Client: The target is a cupin from a Gemmatimonadota bacterium: MAAAREARQNGAAAEAGPDVKRFERPDRRLVFEQGSLEAIKVGGRMIGKGSYGPGWKWSRAAGGGGLPAHVGVVLSGRAKARERAGRETDLLPGDCFHLTTATDLRVVGYRPCEILYVSGVEGLMHKLQRQQ

The starting nanobody, numbered sequentially along its chain, is: EVQLVESGGGLVQPGGSLRLSCAASGRSFRKAEMGWFRQAPGKGRELVASISAVLGKTYYPDSVEGRFTISRDNAKRMVYLQMNSLRAEDTAVYYCAAHLHDEDTGDTDYWGQGTQVTVSS

Predicted starting complex, target first:
């Protein structure tokens, strides 16, 4: 039994089909005021999903801490990225983006904004967790 | 471009119901995402219901889900908030709001003056 399981684990991982997971069973989950952030490890990569309610913004949620660098895709809803100089950029469904620490992010409109994180979700989660 | 006037606020006992109405004027009502916000003393303004312009999709935060229902009547230019199973923590000034997105002018929010809802024994 133990030897068969160990052999299956080694052999099956090399020959197994697709690695499939769901955000409903995340490897890590953070819930905070007006939002949640989940992370899963799929194919050796950490990807994430953030859901941010109307009125949410990073600077309030993170206590003024800078926005960690990350790459994401807007799945639904709308947000704006605001730079220190005051320039704002719309983030709309289908937009792929890279944001860095000089930017604040806020939800626009009256529906939640959902973002898929291709990279950088661990830094986001770390900063938000320290404010809980 | 959009003017909003709320009505229907008042005093109600815990467990009771109240229906708020929002009359809208202005040519952009059919394009607006409509919402109800509330603000309790000493707190920030929070969204409690929204309804999209085209498909009529609704959203509710967890604090009111299952108790509040938003609807809109485009022909009458009205937005409603049905509030059931009211609790003391629902006491607030309730605001009707409209959000318009325009590619040229950006995002604009319009607000009514508010109507008081008080839930008290």
């Amino acid at each position: 039994m133990a030897a068969a399981r160990e052999a299956r684990q080694n052999g099956a991982a090399a020959e197994a089909g697709p690695d499939v997971k769901r955000f409903e069973r995340p490897d890590r989950r953070l819930v905070f005021e007006q939002g949640s952030l989940e992370a899963i490890k799929v194919g050796g990569r950490m990807i994430g999903k953030g859901s941010y309610g109307p009125g949410w913004k990073w600077s309030r949620a993170a206590g003024g801490g800078g926005l960690p660098a990350h790459v994401g895709v807007v799945l639904s809803g709308r947000a704006k990225a605001r730079e220190r100089a005051g320039r704002e950029t719309d983030l709309l469904p289908g937009d792929c983006f890279h944001l860095t620490t000089a930017t604040d992010l806020r939800v626009v409109g009256y529906r939640p904004c959902e973002i898929l994180y291709v990279s950088g979700v661990e830094g986001l989660m770390h900063k938000l967790q320290r404010q809980q | 471009e959009v003017q909003l006037v709320e009505s229907g606020g008042g005093l109600v006992q815990p467990g009771g119901s109240l229906r708020l109405s929002c009359a809208a004027s202005g040519r952009s009502f059919r394009k607006a995402e409509m919402g109800w916000f509330r603000q309790a003393p000493g707190k920030g303004r929070e969204l409690v219901a929204s309804i999209s312009a085209v498909l009529g999709k609704t959203y509710y935060p967890d604090s009111v889900e299952g108790r509040f229902t938003i609807s809109r009547d485009n022909a009458k230019r009205m937005v409603y908030l049905q509030m059931n199973s009211l609790r003391a923590e629902d006491t607030a000034v309730y605001y009707c709001a409209a959000h318009l997105h325009d590619e040229d002018t950006g995002d604009t929010d319009y607000w009514g003056q508010g109507t008081q809802v008080t839930v008290s024994s």

Consultant: The structures and binding verdicts here are all computed, not measured.

Client: Quick check on binder substitutions L55->R + H99->Y + H101->D + E103->Y: gain, loss or wash? H99 lies against target G109 and Y110, H101 hydrogen-bonds to target R78, and the others lack steady contacts.

Consultant: A predicted gain, making this the working design. The pose shifts. In CDR2, R55 pairs with target D95. In CDR3, Y99 adds target V108, D101 forms salt bridges with target K80 and R106, and Y103 nestles among target K57, R82, D104 and R106. Complementary charges and broader packing probably help, though no substitution can be credited alone.

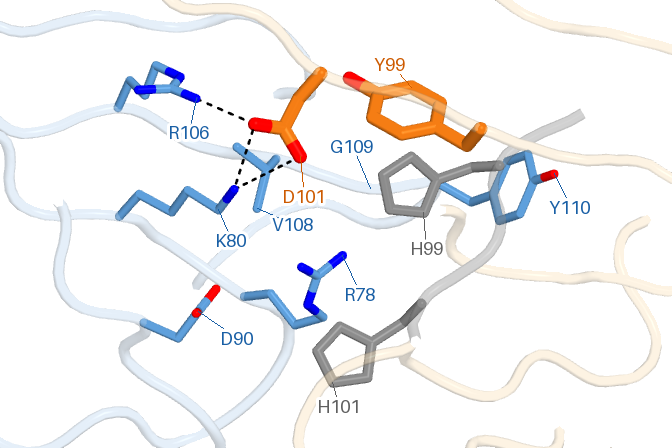
H99->Y + H101->D near target K80, R106 and Y110, with old side chains gray, new ones orange and target residues blue. Throughout, dashed lines are the polar contacts of just the one model drawn; only those that persist from model to model count as bonds in the text.

Client: Is Y99->A + D107->N favourable? Y99 covers target V108 through Y110, while D107 grazes target G55 and V107.

Consultant: Neutral, by prediction, so the working design stays. A99 retains the backbone hydrogen bond to target Y110 and N107 remains peripheral, suggesting the ring at 99 is dispensable here.

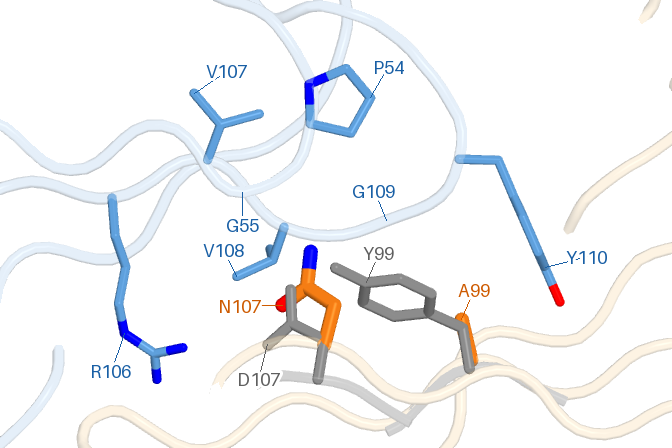
Y99->A + D107->N beside target G55 and V107 through Y110.

Client: Against the working design, does A97->D + D101->Y improve binding? A97 sits against target Y110, and D101 bridges target K80 and R106.

Consultant: No, predicted binding declines sharply, and no reliable pose emerges. Burying a charge beside that ring could be costly, as could losing the salt bridges.

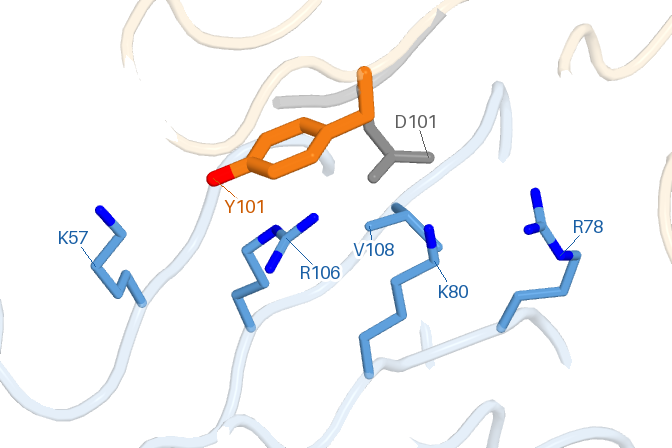
D101->Y overlaid on the earlier pose, near target K80 and R106.

Client: Should M34->S + Y59->E be avoided? M34 in CDR1 brushes target Y110, and Y59 rests against target R111.

Consultant: Yes, predicted binding drops steeply, without a dependable pose. Glutamate may replace an aromatic face poorly, or serine may undermine the nanobody's core.

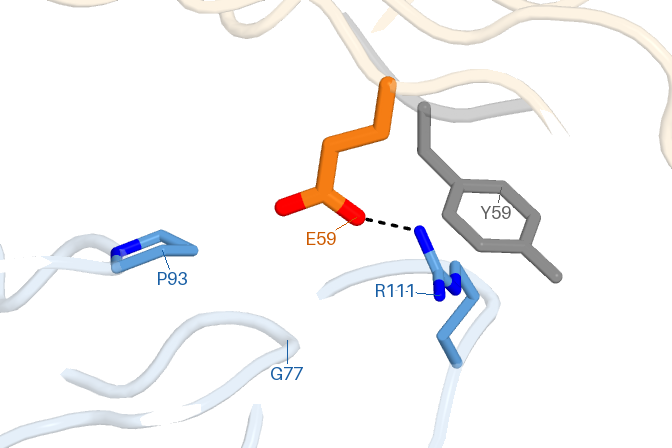
Y59->E near target P93 and R111.

Client: Categorise Y99->F + Y103->P: affinity-enhancing, reducing or neutral? Y99 lines target V108 through Y110, and Y103 hydrogen-bonds to target K57 and D104.

Consultant: Strongly affinity-reducing, as modelled. F99 preserves its contacts, but P103 holds none steadily and the pose moves, which points toward the proline.

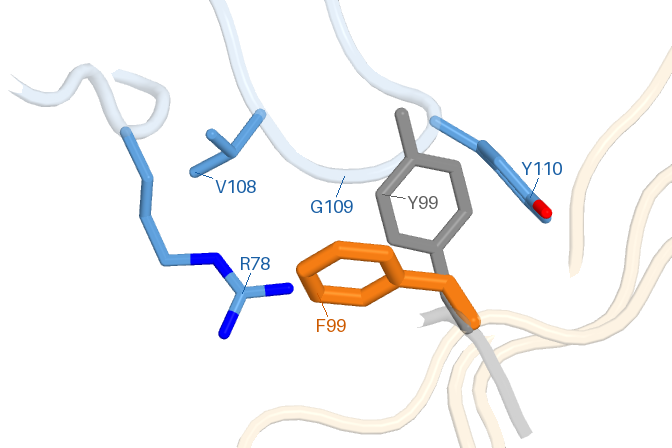
Y99->F beside target V108, G109 and Y110.

Client: Could R55->G + D101->Y weaken the interaction? R55 meets target L92 and D95, and D101 pairs with target K80 and R106.

Consultant: Unlikely; it should stay similar, and the working design stands. G55 loses contact, but in a shifted pose Y101 lies against target R78 and L92 and hydrogen-bonds to target D90, perhaps compensating. That tolerance makes A97->D the likelier culprit earlier.

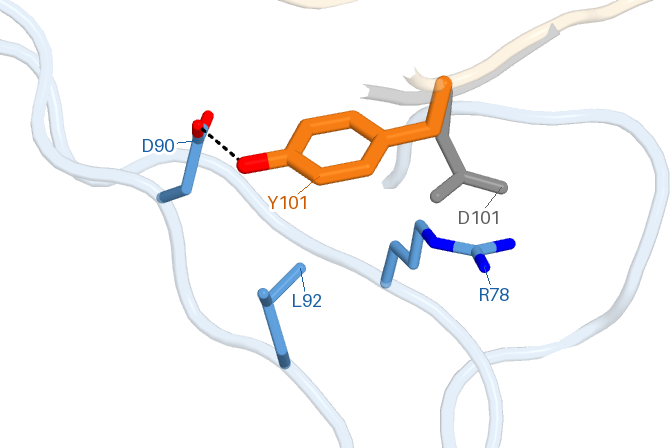
D101->Y near target R78, D90 and L92, with the old binder overlaid on the new pose.

Client: Gain, loss or wash for K57->L + Y59->N + A98->M + D102->E? Binder K57 touches target L92, Y59 touches target R111, A98 makes a backbone hydrogen bond to target Y110, and D102 skims target R106.

Consultant: A large predicted loss. M98 lacks that hydrogen bond, while the others keep their partners. The missing bond or the lost ring at 59 may contribute.

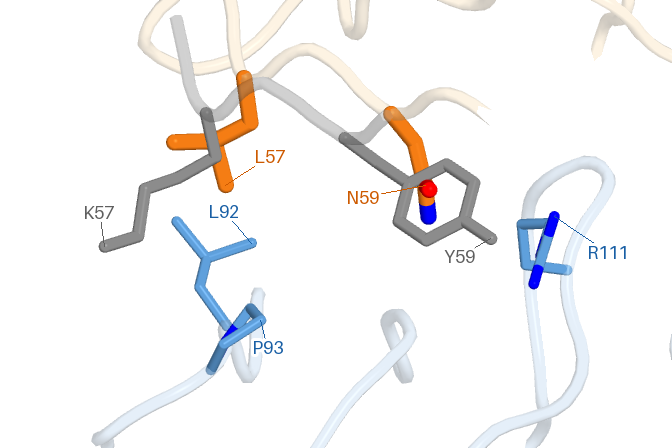
K57->L + Y59->N near target L92, P93 and R111.

Client: Is G35->D + Y103->L a favourable change? G35 only brushes target Y110, whereas Y103 contacts target K57, R82, D104 and R106.

Consultant: No, it is predicted to be highly unfavourable, with no trustworthy pose. Aspartate may crowd target Y110, and leucine lacks tyrosine's ring and hydroxyl.

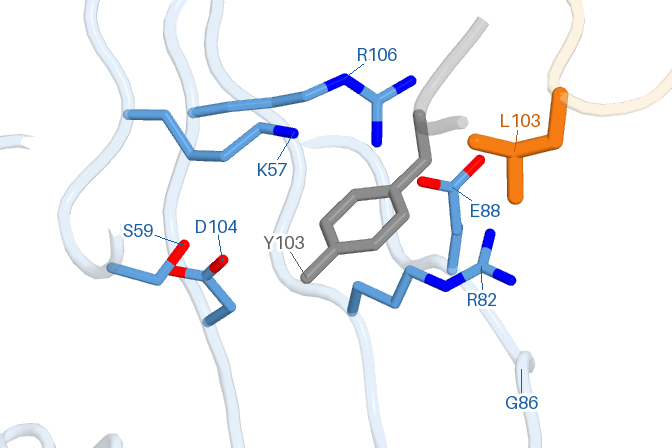
Y103->L overlaid on the earlier pose, among target K57, R82, D104 and R106.

Client: Does D107->P improve on the working design? D107 has only glancing contact with target G55 and V107.

Consultant: No, modelled binding declines sharply. P107 has no steady partner, and binder D101 stops packing against target K80. Since asparagine was tolerated alongside Y99->A, proline probably distorts CDR3.

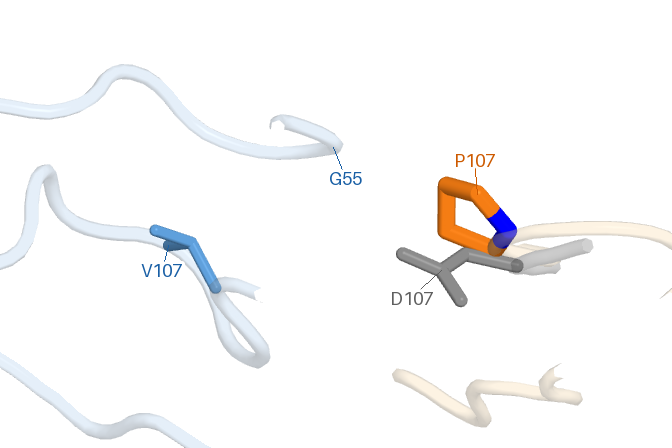
D107->P near target G55 and V107.

Client: Should Y99->W be avoided? Y99 runs along target V108, G109 and Y110.

Consultant: Yes, predicted binding drops. W99 keeps the backbone bond but trades target V108 for P54. With alanine tolerated earlier, the bulkier ring may simply fit badly.

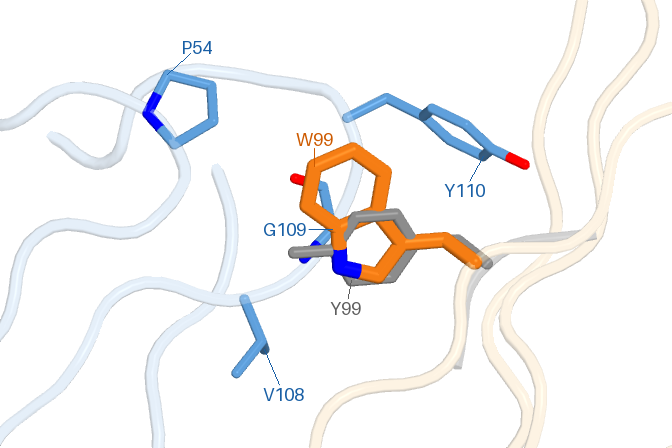
Y99->W beside target P54, V108, G109 and Y110.

Client: How would you categorise G35->K + R55->I + K57->S + Y99->L? G35 and Y99 adjoin target Y110, R55 and K57 touch target L92, and R55 also pairs with target D95.

Consultant: Strongly affinity-reducing in the prediction, with no credible pose. Lysine may not fit beside target Y110, but the causes cannot be separated.

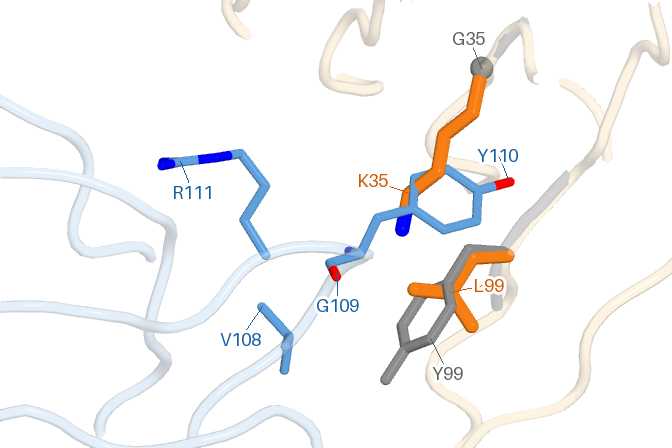
Y99->L + G35->K overlaid on the earlier pose, near target V108 through R111.

Client: Could S52->T + G56->F weaken the interaction? In CDR2, S52 grazes target R78 and L92, and G56 has no steady partner.

Consultant: Unlikely; it should strengthen it, and this becomes the working design. Neither new residue adds contacts, though binder S50 now packs against target Y110. The contacts explain little; CDR2 may settle differently.

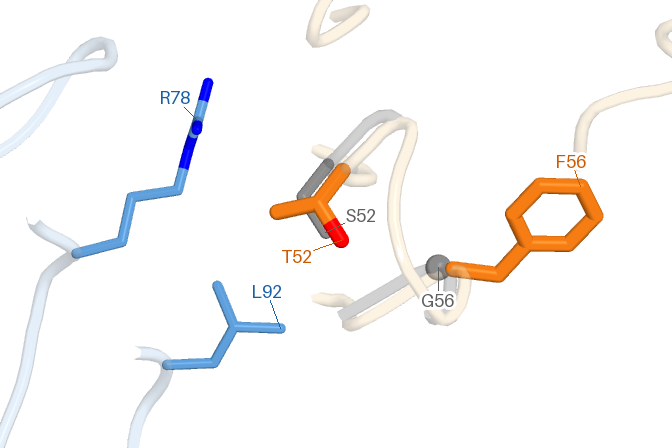
S52->T + G56->F near target R78 and L92.

Client: M34->F + Y99->E: gain, loss or wash? M34 skims target Y110, while Y99 covers target V108 through Y110.

Consultant: A large predicted loss. E99 gains a salt bridge to target R78 but leaves V108. Binder S50 loses target Y110, and binder D104 loses its salt bridge to target R82. Either the added charge or extra bulk in the core could be responsible.

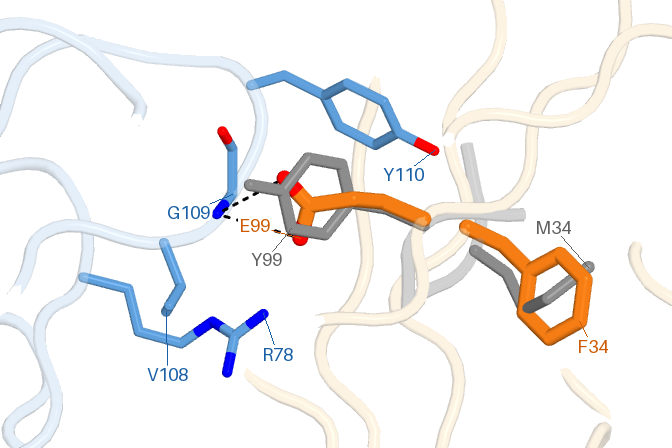
Y99->E + M34->F near target R78, V108 and Y110.

Client: Is Y103->P favourable alone? Y103 packs among target K57, R82, D104 and R106.

Consultant: No, it is predicted to be unfavourable. P103 touches target R82, E88 and R106 but forfeits the hydrogen bonds to target K57 and D104, which probably help anchor CDR3.

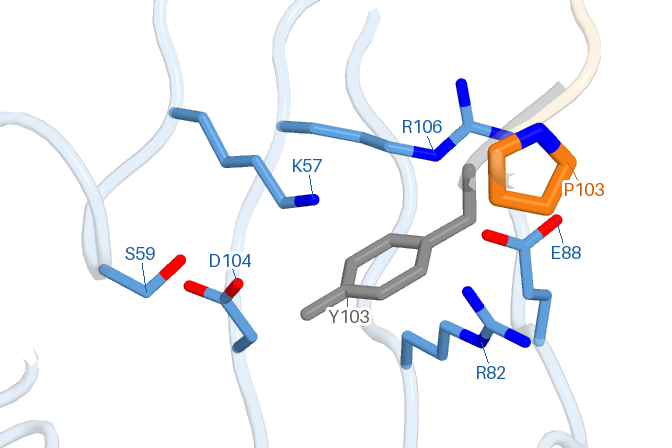
Y103->P among target K57, R82, E88, D104 and R106.

Client: Compared with the working design, does D109->V improve binding? D109 in CDR3 makes only slight contact with target Y110.

Consultant: Yes, predicted binding improves, and this variant is kept. V109 remains marginal, while a backbone hydrogen bond to target Y110 passes from binder A98 to G35. Removing a charge near that ring may help, though the contacts don't settle it.

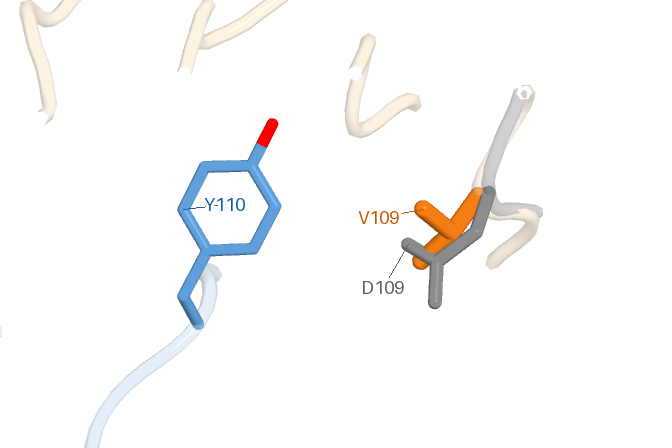
D109->V beside target Y110.

Client: Which design is best overall?

Consultant: That last variant, predicted to bind far better than the start: EVQLVESGGGLVQPGGSLRLSCAASGRSFRKAEMGWFRQAPGKGRELVASITAVRFKTYYPDSVEGRFTISRDNAKRMVYLQMNSLRAEDTAVYYCAAYLDDYDTGDTVYWGQGTQVTVSS

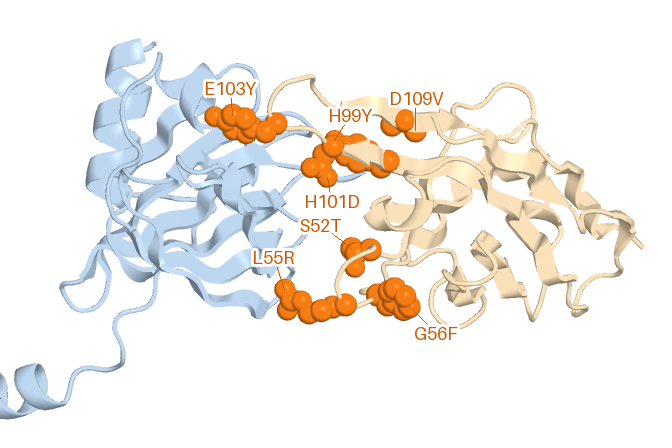
The final complex, with the target pale blue, the binder pale orange and side chains differing from the start as orange spheres.

Client: What does this target want from a binder?

Consultant: The predictions favor enclosing target Y110 with binder E33, F37, L47, S50, A97 and Y99, with backbone hydrogen bonds and small residues at 35 and 97. They favor tyrosine at 103 for packing and hydrogen bonding, and valine over aspartate at 109. Binder Y59 against target R111 and M34 look worth keeping, though neither was changed alone.

Around that centre, binder E33, D101 and D104 meet target R78, K80/R106 and R82 respectively, and binder R55 meets target D95, although 55 and 101 tolerate joint replacement. The predictions disfavor proline at 103 or 107, tryptophan at 99 and, less certainly, charges at 35, 97 or 99.